Substitutions in an antibody against ribonuclease VapC

The target is the bacterial ribonuclease VapC: MNGKCLLDTNIVIGLFAAEPAVMQGLREAEQVFIPSIVIGELYYGALHSTRAEENVVRIEQLVASSAILNCDVVTARHYGGIKNELRREGRPVPENDLWIAALALQYQLTLITRDKHFAEIPDLQ

The starting binder is an antibody Fv: VH: QVQLVESGGGVVRPGRSLRLSCAASGFTFRMYAMNWVRQAPGKGLEWVAYIGVGGSEKYYRDSVKGRFTISRDDSKNTLYLQMNSLRTEDTAVYYCARGKLGLDETGSFVDYMDVWGLGTTVTVSS VL: DIVMTQSPLSLSVTPGEPASISCRSSQSLQYSRGNSYLDWYLQKPGHSPQLLIYLASNRFSGVPDRFSGSGSGTEYTLKISRVEAEDVGVYYCMQNFDFLRTFGQGTKLEIK

The predicted pose of the binder on its target:
């Protein structure tokens, strides 16, 4: 099993909540990465929350202390390939999930998620 | 300025109780795990208790389990240790220590004690 | 309980010379393909402990680069490449692999 992991947004929310299962999984991992797109989703949620200022501080601390992966042209190539394959199969996936999956493929990372949409994506671990 | 300040130590007879407090300042207290670590006179460090983020996860060394209770009040930025049925073996300097729990910039999960208080002395003697 | 055993328990070093402290655990401190949950702390005379090394080999912020940690499984080492007068104190390894955290006995470092 590849011990290098990529987190989706729901897992990072679990990290903020110190959920025991999430924390244990992270302790066992070799290396953990967070997509910048996930950071964007966290900011969106924080700015719509009743504790916006507090949640923004938490996100900023996470970014300062974490390994963040950005999308680039190689990511875009994987994105295009995944999106075309899913359209042929009639199985659309939300746009941000496609970009997260593209990063996982690009860097050969295990995607840690609760989201069943990722099971539709070919070759994704 | 990140600080932890312990209080509540004193001299008590065996079987009595004390409550230690640790006042936190300069950081967002509720986002950190917290620890109590003690050191008997002339001896090494001994971890005593842990309380997780949110306060639901608590762990104790076996020799204090059932006698000591760790708790936290996030609205007051304060960590507590309730020490009941004290024994002479509990005589020590008690430190509170902030637990960094999360990810670091290399992608590793971390769980270490990065900030320590100055300690408060508990003496249990007849 | 995971027992942590340090060696030596006392060490006297000439300034500028290297020092090495060993720490052995009664069981592995790492998950398969994972990090080693072994930290090093220094307690200078009259002071609270301070973190030096986490995850066996990572220097904490502000720790001089003459300190280095290594090891895996059950055997770990702290090295000081050139001991300075300010390095005097008691060094502790601590495992955080199990929820029941445990320290080694301590290694007192003194200057000759």
């Amino acid at each position: 099993m590849n011990g290098k992991c990529l987190l989706d947004t729901n897992i990072v929310i679990g990290l903020f909540a110190a959920e025991p299962a999430v924390m244990q999984g992270l302790r066992e991992a070799e290396q953990v990465f967070i997509p910048s797109i996930v950071i964007g989703e966290l900011y969106y949620g924080a700015l719509h929350s009743t504790r916006a200022e507090e949640n923004v501080v938490r996100i900023e601390q996470l970014v300062a202390s974490s390994a963040i992966l950005n999308c680039d042209v190689v990511t875009a190539r994987h994105y295009g390939g995944i999106k075309n394959e899913l359209r042929r199969e009639g199985r659309p996936v939300p746009e941000n999930d496609l970009w997260i999956a593209a990063l996982a493929l690009q860097y050969q990372l295990t995607l840690i998620t609760r989201d069943k949409h990722f099971a539709e994506i070919p070759d994704l671990q | 300025q990140v600080q932890l300040v312990e209080s509540g130590g004193g001299v008590v007879r065996p079987g009595r109780s004390l409550r230690l407090s640790c006042a936190a300042s300069g950081f967002t207290f509720r986002m950190y795990a917290m620890n109590w670590v003690r050191q008997a006179p002339g001896k090494g460090l001994e971890w005593v208790a842990y309380i997780g983020v949110g306060g639901s996860e608590k762990y104790y060394r076996d020799s204090v389990k059932g006698r000591f209770t760790i708790s936290r009040d996030d609205s007051k930025n304060t960590l507590y240790l309730q020490m009941n049925s004290l024994r002479t073996e509990d005589t020590a300097v008690y430190y509170c220590a902030r637990g960094k729990l999360g990810l670091d910039e290399t992608g590793s999960f971390v769980d270490y004690m990065d900030v320590w208080g100055l300690g408060t002395t508990v003496t249990v003697s007849s | 309980d995971i027992v942590m055993t340090q060696s030596p328990l006392s060490l006297s070093v000439t300034p500028g010379e290297p020092a090495s402290i060993s720490c052995r655990s009664s069981q592995s401190l790492q998950y398969s393909r994972g990090n080693s949950y072994l930290d090093w702390y220094l307690q200078k005379p009259g002071h609270s402990p301070q973190l030096l090394i986490y995850l066996a080999s990572n220097r904490f912020s502000g720790v001089p680069d003459r300190f280095s940690g290594s090891g895996s499984g059950t055997e770990y080492t702290l090295k000081i490449s050139r001991v300075e007068a300010e390095d005097v104190g008691v060094y502790y390894c601590m495992q955080n692999f199990d929820f029941l955290r445990t320290f080694g006995q301590g290694t007192k470092l003194e200057i000759k």

Heavy and light chain residues carry the prefixes H: and L:, target residues carry none, and numbering is sequential along each chain. Nothing here has been assayed, and every structure and effect on binding is a model's prediction.

The site has hydrophobic residues on helices (L15, M23, L26), a strand (V32) and a loop (I34). CDR-H3 lies against these and forms backbone hydrogen bonds with V32 and S65. The light chain meets the polar helical residues Q24, R27 and E28, while CDR-H1 faces E54 and R58. Each trial is compared with the reference, the best design so far.

What does H:R30S + L:Y31R + L:R33N do to binding? It is predicted to weaken it. In CDR-L1, L:R31 trades a hydrogen bond to Q24 for a salt bridge with E28, and L:N33 bonds to the backbone of R27 and A29. However, the short H:S30 loses the salt bridge to E54, and H:D104 loses its bond to S65. These losses may outweigh the gains, and the starting design remains the reference.

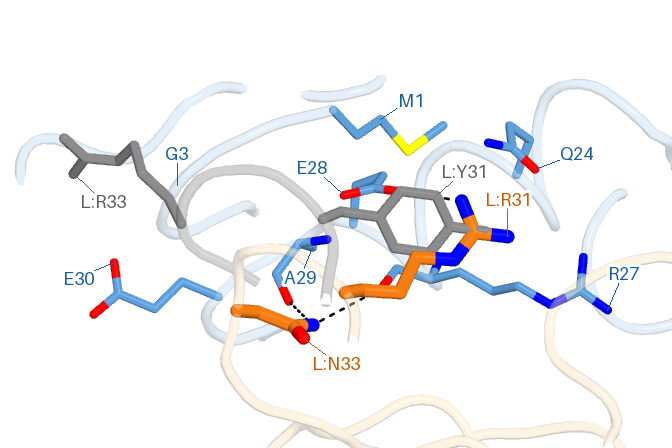
L:Y31R and L:R33N near Q24, R27, E28 and A29, with old side chains gray, new ones orange and target residues blue. Throughout, dashed lines are the polar contacts of just the one model drawn; a bond that most other predictions lack is treated as absent in the text.

Does H:M31F + H:V53P + L:Y37F make a weaker binder? No, a stronger one is predicted. The ring of H:F31 covers both E54 and R58, where methionine packs only against R58, and its neighbor H:R30 gains a hydrogen bond to N55. H:P53 in CDR-H2 eases off A18, while L:F37 keeps its packing on R27 without the hydroxyl's bond. Broader CDR-H1 packing may help, though no substitution is isolated. All three carry forward.

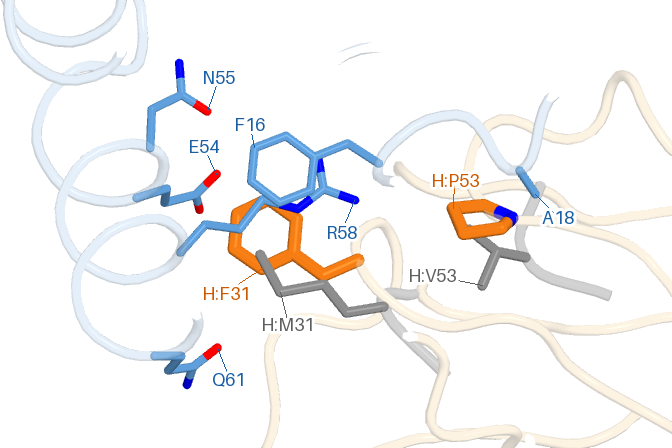
H:M31F and H:V53P with F16, A18, E54 and R58.

Does H:Y32G + H:L101Y + H:L103Y improve binding, or is it a liability? It is a large predicted liability. In CDR-H3, H:Y101 gives up leucine's packing on A18 and M23, and H:Y103 keeps V32 but loses I34, S66 and the bond to S65. H:G32 removes only a glancing contact with Q61. The bulky, polar-tipped tyrosines probably fit this hydrophobic surface poorly.

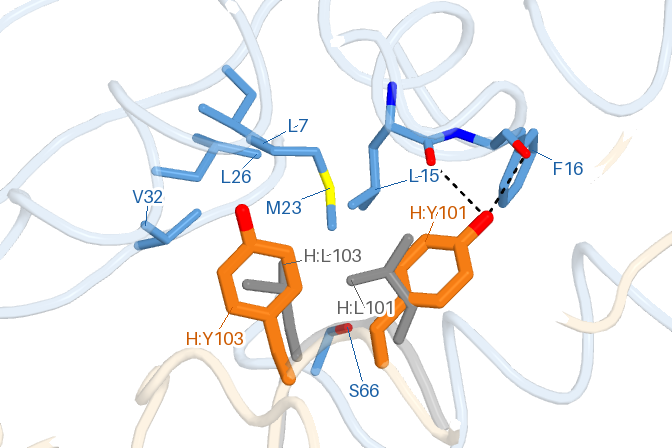
H:L101Y and H:L103Y with L15, M23, V32 and S66.

Which verdict describes the predicted effect of H:F31Y + H:L103S + L:N96D on binding? Decline, and a steep one. Each adds a polar interaction: H:Y31 bonds to E54 and N55, H:S103 bonds to S66, and L:D96 forms a salt bridge with R27. Yet serine abandons leucine's packing on V32 and I34, suggesting that extra polar bonds do not repay that hydrophobic loss.

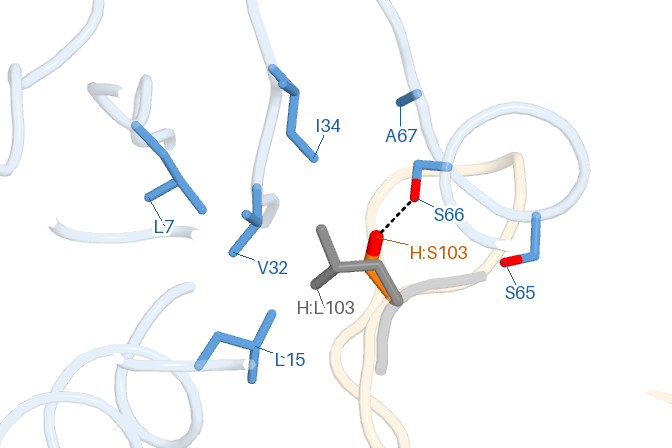
H:L103S with V32, I34, S65 and S66.

Would H:E105L hurt how the binder sticks? No, it is expected to help. This CDR-H3 residue keeps its backbone bond and packing with S65, and now rests against S66 too, while L:F97 gains a backbone bond to R27. Leucine plausibly covers the target loop without the cost of stripping water from a charge. It joins the reference.

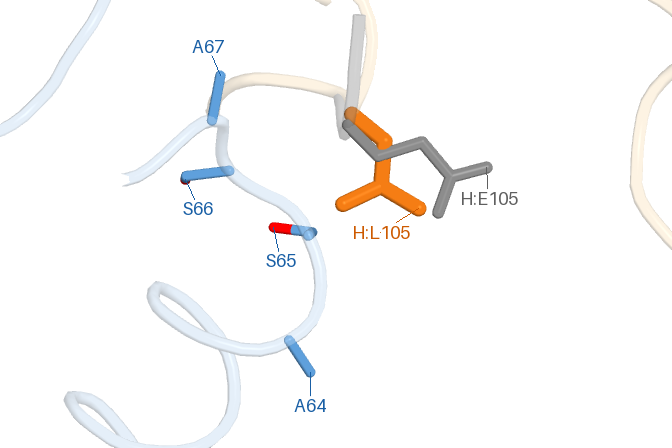
H:E105L beside A64, S65, S66 and A67.

What happens to binding with H:R30A + H:G107S + L:F99Y? The model has it weakening sharply. H:A30 loses the salt bridge to E54 and the bond to N55. H:S107 loses glycine's backbone bond to V32, perhaps because a side chain obstructs that close approach. In CDR-L3, L:Y99 no longer packs against P20 and M23. With separate patches disturbed, the blame cannot be assigned to one.

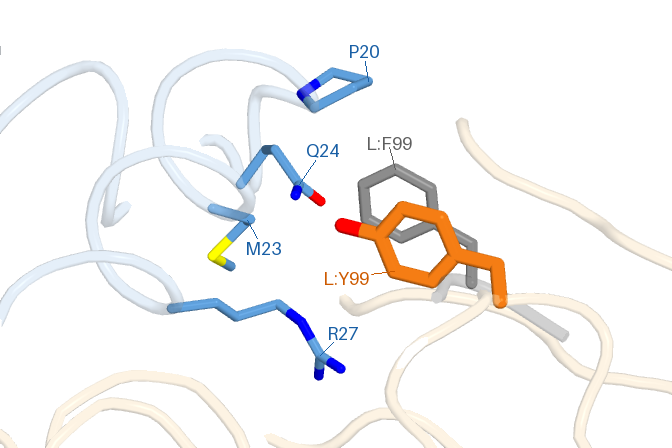
L:F99Y with P20, M23, Q24 and R27.

Might L:Y31D make this a weaker binder? Yes, far weaker by prediction. Tyrosine bonds to Q24 and lies across R27 and E28, whereas aspartate only grazes that helix. It is probably too short to pack there, and it brings a negative charge toward E28. New contacts from L:R33 do not make up the difference.

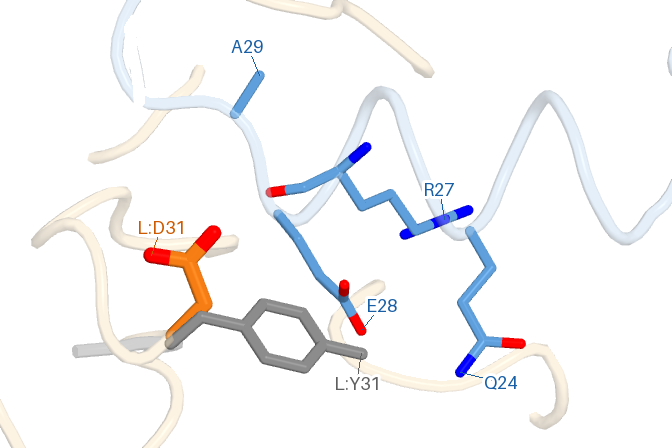
L:Y31D with Q24, R27, E28 and A29.

Is H:L101W + H:L103R + L:Y31N an improvement or a liability? It is computed to be a serious liability. H:W101 packs against L15 and M23, but the charged H:R103 leaves V32 and I34, and neighboring CDR-H3 residues lose backbone bonds to Q31, V32 and S65. L:N31 bonds to the backbone of R27 but gives up packing on it, along with the bond to Q24. The spread of losses suggests that CDR-H3 is unseated.

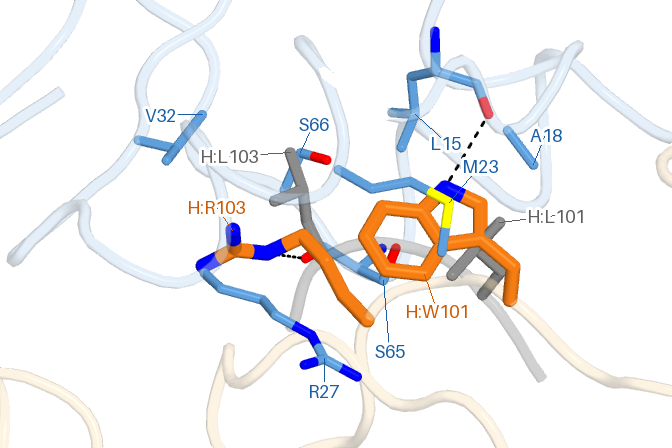
H:L101W and H:L103R with L15, M23, V32 and S65.

What binding change is predicted for H:T106L + H:F109L + L:Y31L? None. H:L106 keeps the bond to Q31, which uses its backbone. H:L109 lets go of L15 but still covers M23, L26 and R27, and L:L31 packs against R27 and E28 without bonding to Q24. Neither aromatic ring seems essential if the packing survives. The reference stays.

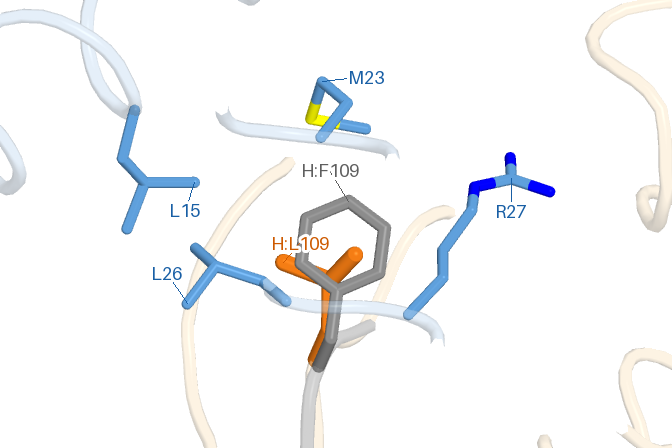
H:F109L with L15, M23, L26 and R27.

Would H:D104N + H:F109L + L:Y31R hurt the binder's hold? No, it is predicted to help. L:R31 preserves tyrosine's packing and bond to Q24 and adds a salt bridge to E28, despite the like charge of R27 nearby. H:N104 keeps the backbone bond to S65, and H:L109 again releases L15, which H:L103 picks up. L:D98 gains bonds to Q24 and R27, while H:D111 loses its salt bridge to R27. All three substitutions enter the reference. L:Y31R also appears in the unfavorable first trial, so its partners and background evidently matter.

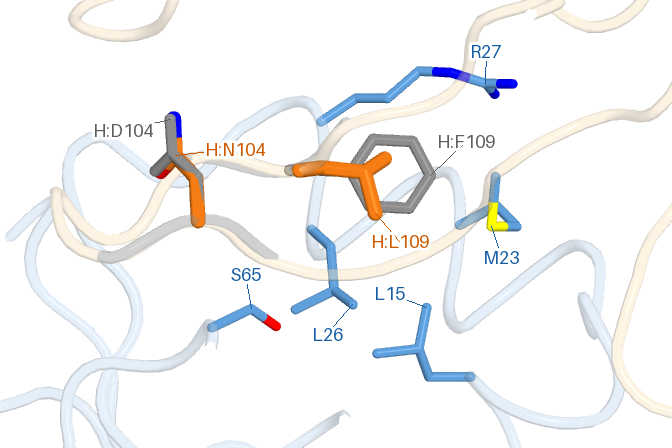
H:D104N and H:F109L with M23, L26, R27 and S65.

What does H:S56G + H:L103I + H:D111S do to binding? It weakens predicted binding greatly. H:G56 and H:S111 shed only faint contacts. H:I103 retains L15 and V32 but misses I34, H:N104 loses its bond to S65, and light chain bonds to Q24 disappear. Even moving leucine's branch toward the backbone may spoil the fit, although the other substitutions could contribute.

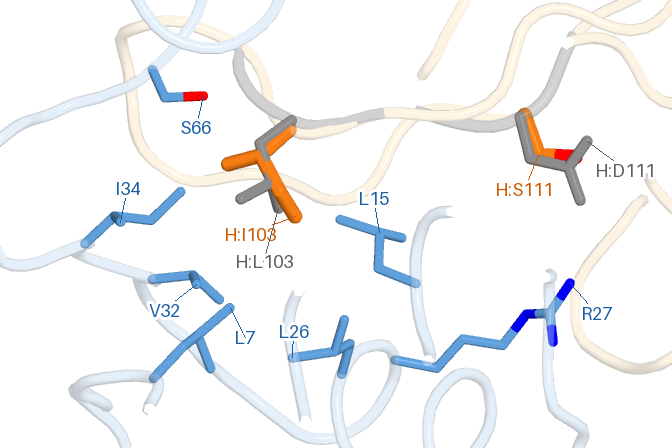
H:L103I and H:D111S with L15, R27, V32 and I34.

Can you tell whether H:T28R + H:T106N + L:F97Y makes a weaker binder? It is modelled as roughly equivalent. H:R28 packs against E54 as threonine does, with no salt bridge. H:N106 restores a backbone bond to Q31, and L:Y97, like phenylalanine, merely brushes R27. None is kept.

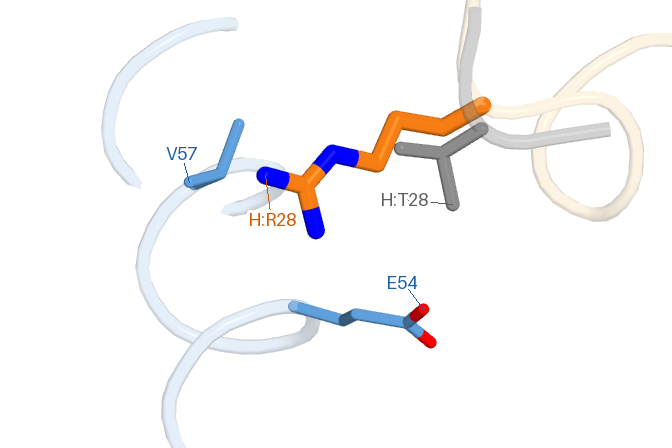
H:T28R with E54 and V57.

Does L:F97M improve binding, or is it a liability? Neither, as the prediction is neutral. Phenylalanine skims R27, and methionine skims Q24 and R27, so this CDR-L3 side chain probably contributes little in either form. The reference is unchanged.

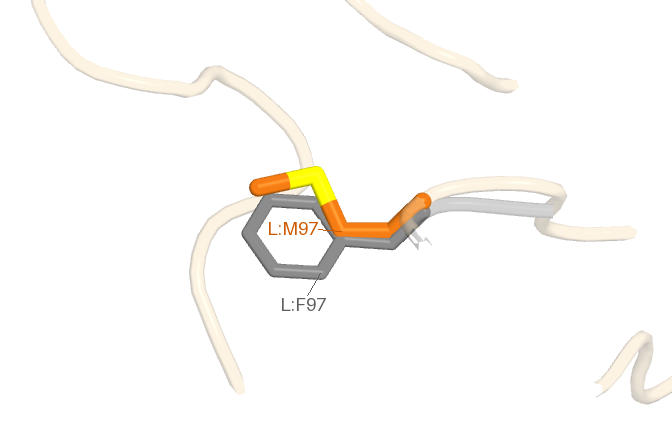
L:F97M, with no target residue near enough to be drawn.

What verdict sums up the expected binding after H:L101I? Unchanged. Isoleucine keeps M23 but loses L15 and A18, while H:P53 settles against A17 and A18. The salt bridge to R27 passes from L:D98 to H:D111. These exchanges may cancel out, and leucine stays.

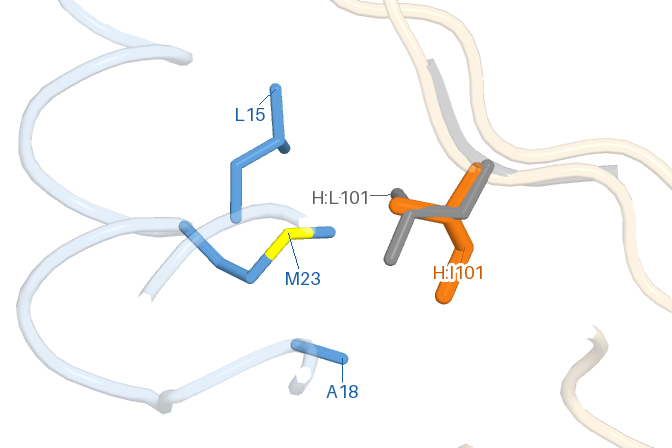
H:L101I with L15, A18 and M23.

Would H:Y50Q + H:D111Y + L:F97D hurt how the binder sticks? Yes, it is predicted to hurt. H:Q50 and H:Y111 lose marginal contacts, the former with A18 and the latter with M23 and R27. L:D97 gains a backbone bond to R27, but L:D98 loses hydrogen bonds to Q24 and R27, and L:R31 stops packing on E28. The direct contacts explain little, so the cost may lie with these neighbors.

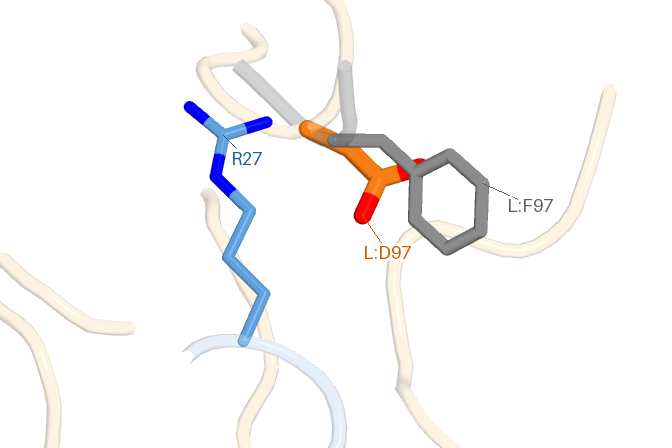
L:F97D beside R27.

The best design overall comes from the tenth trial and is predicted to bind far better than the start. It carries H:M31F + H:V53P + H:D104N + H:E105L + H:F109L + L:Y31R + L:Y37F.

Its sequence is: VH: QVQLVESGGGVVRPGRSLRLSCAASGFTFRFYAMNWVRQAPGKGLEWVAYIGPGGSEKYYRDSVKGRFTISRDDSKNTLYLQMNSLRTEDTAVYYCARGKLGLNLTGSLVDYMDVWGLGTTVTVSS VL: DIVMTQSPLSLSVTPGEPASISCRSSQSLQRSRGNSFLDWYLQKPGHSPQLLIYLASNRFSGVPDRFSGSGSGTEYTLKISRVEAEDVGVYYCMQNFDFLRTFGQGTKLEIK

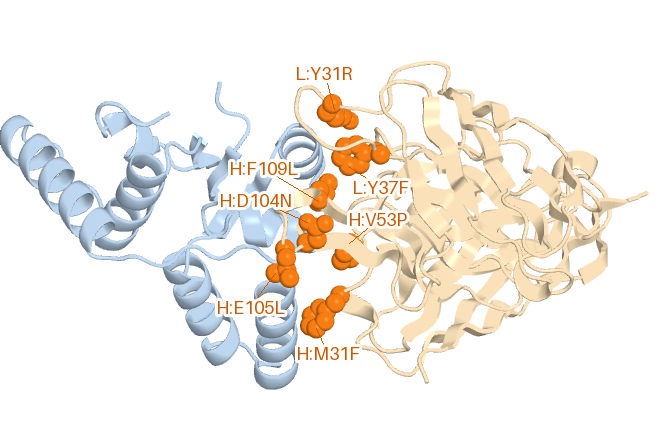
The final complex, with the target pale blue, the binder pale orange and side chains that differ from the start as orange spheres.

What, then, does VapC want from a binder? The predictions favor a CDR-H3 that combines aliphatic packing with backbone hydrogen bonds. H:L103 sits against L15, V32 and I34, and every trial replacing it fares far worse, though always alongside other substitutions. Leucine or isoleucine serves at H:101, and leucine or phenylalanine at H:109. Leucine is preferred to glutamate at H:105, with H:N104 and H:L105 bonding to the backbone of S65 and H:G107 to that of V32.

Around this center, the predictions favor keeping H:R30 by E54 and N55, H:F31 across E54 and R58, and L:F37, L:D98 and L:F99 around R27. L:31 appears to need a side chain that packs on both R27 and E28, as tyrosine, leucine and arginine can. The predictions argue against aspartate there, against reshaping H:103, and against trading hydrophobic packing for extra polar bonds.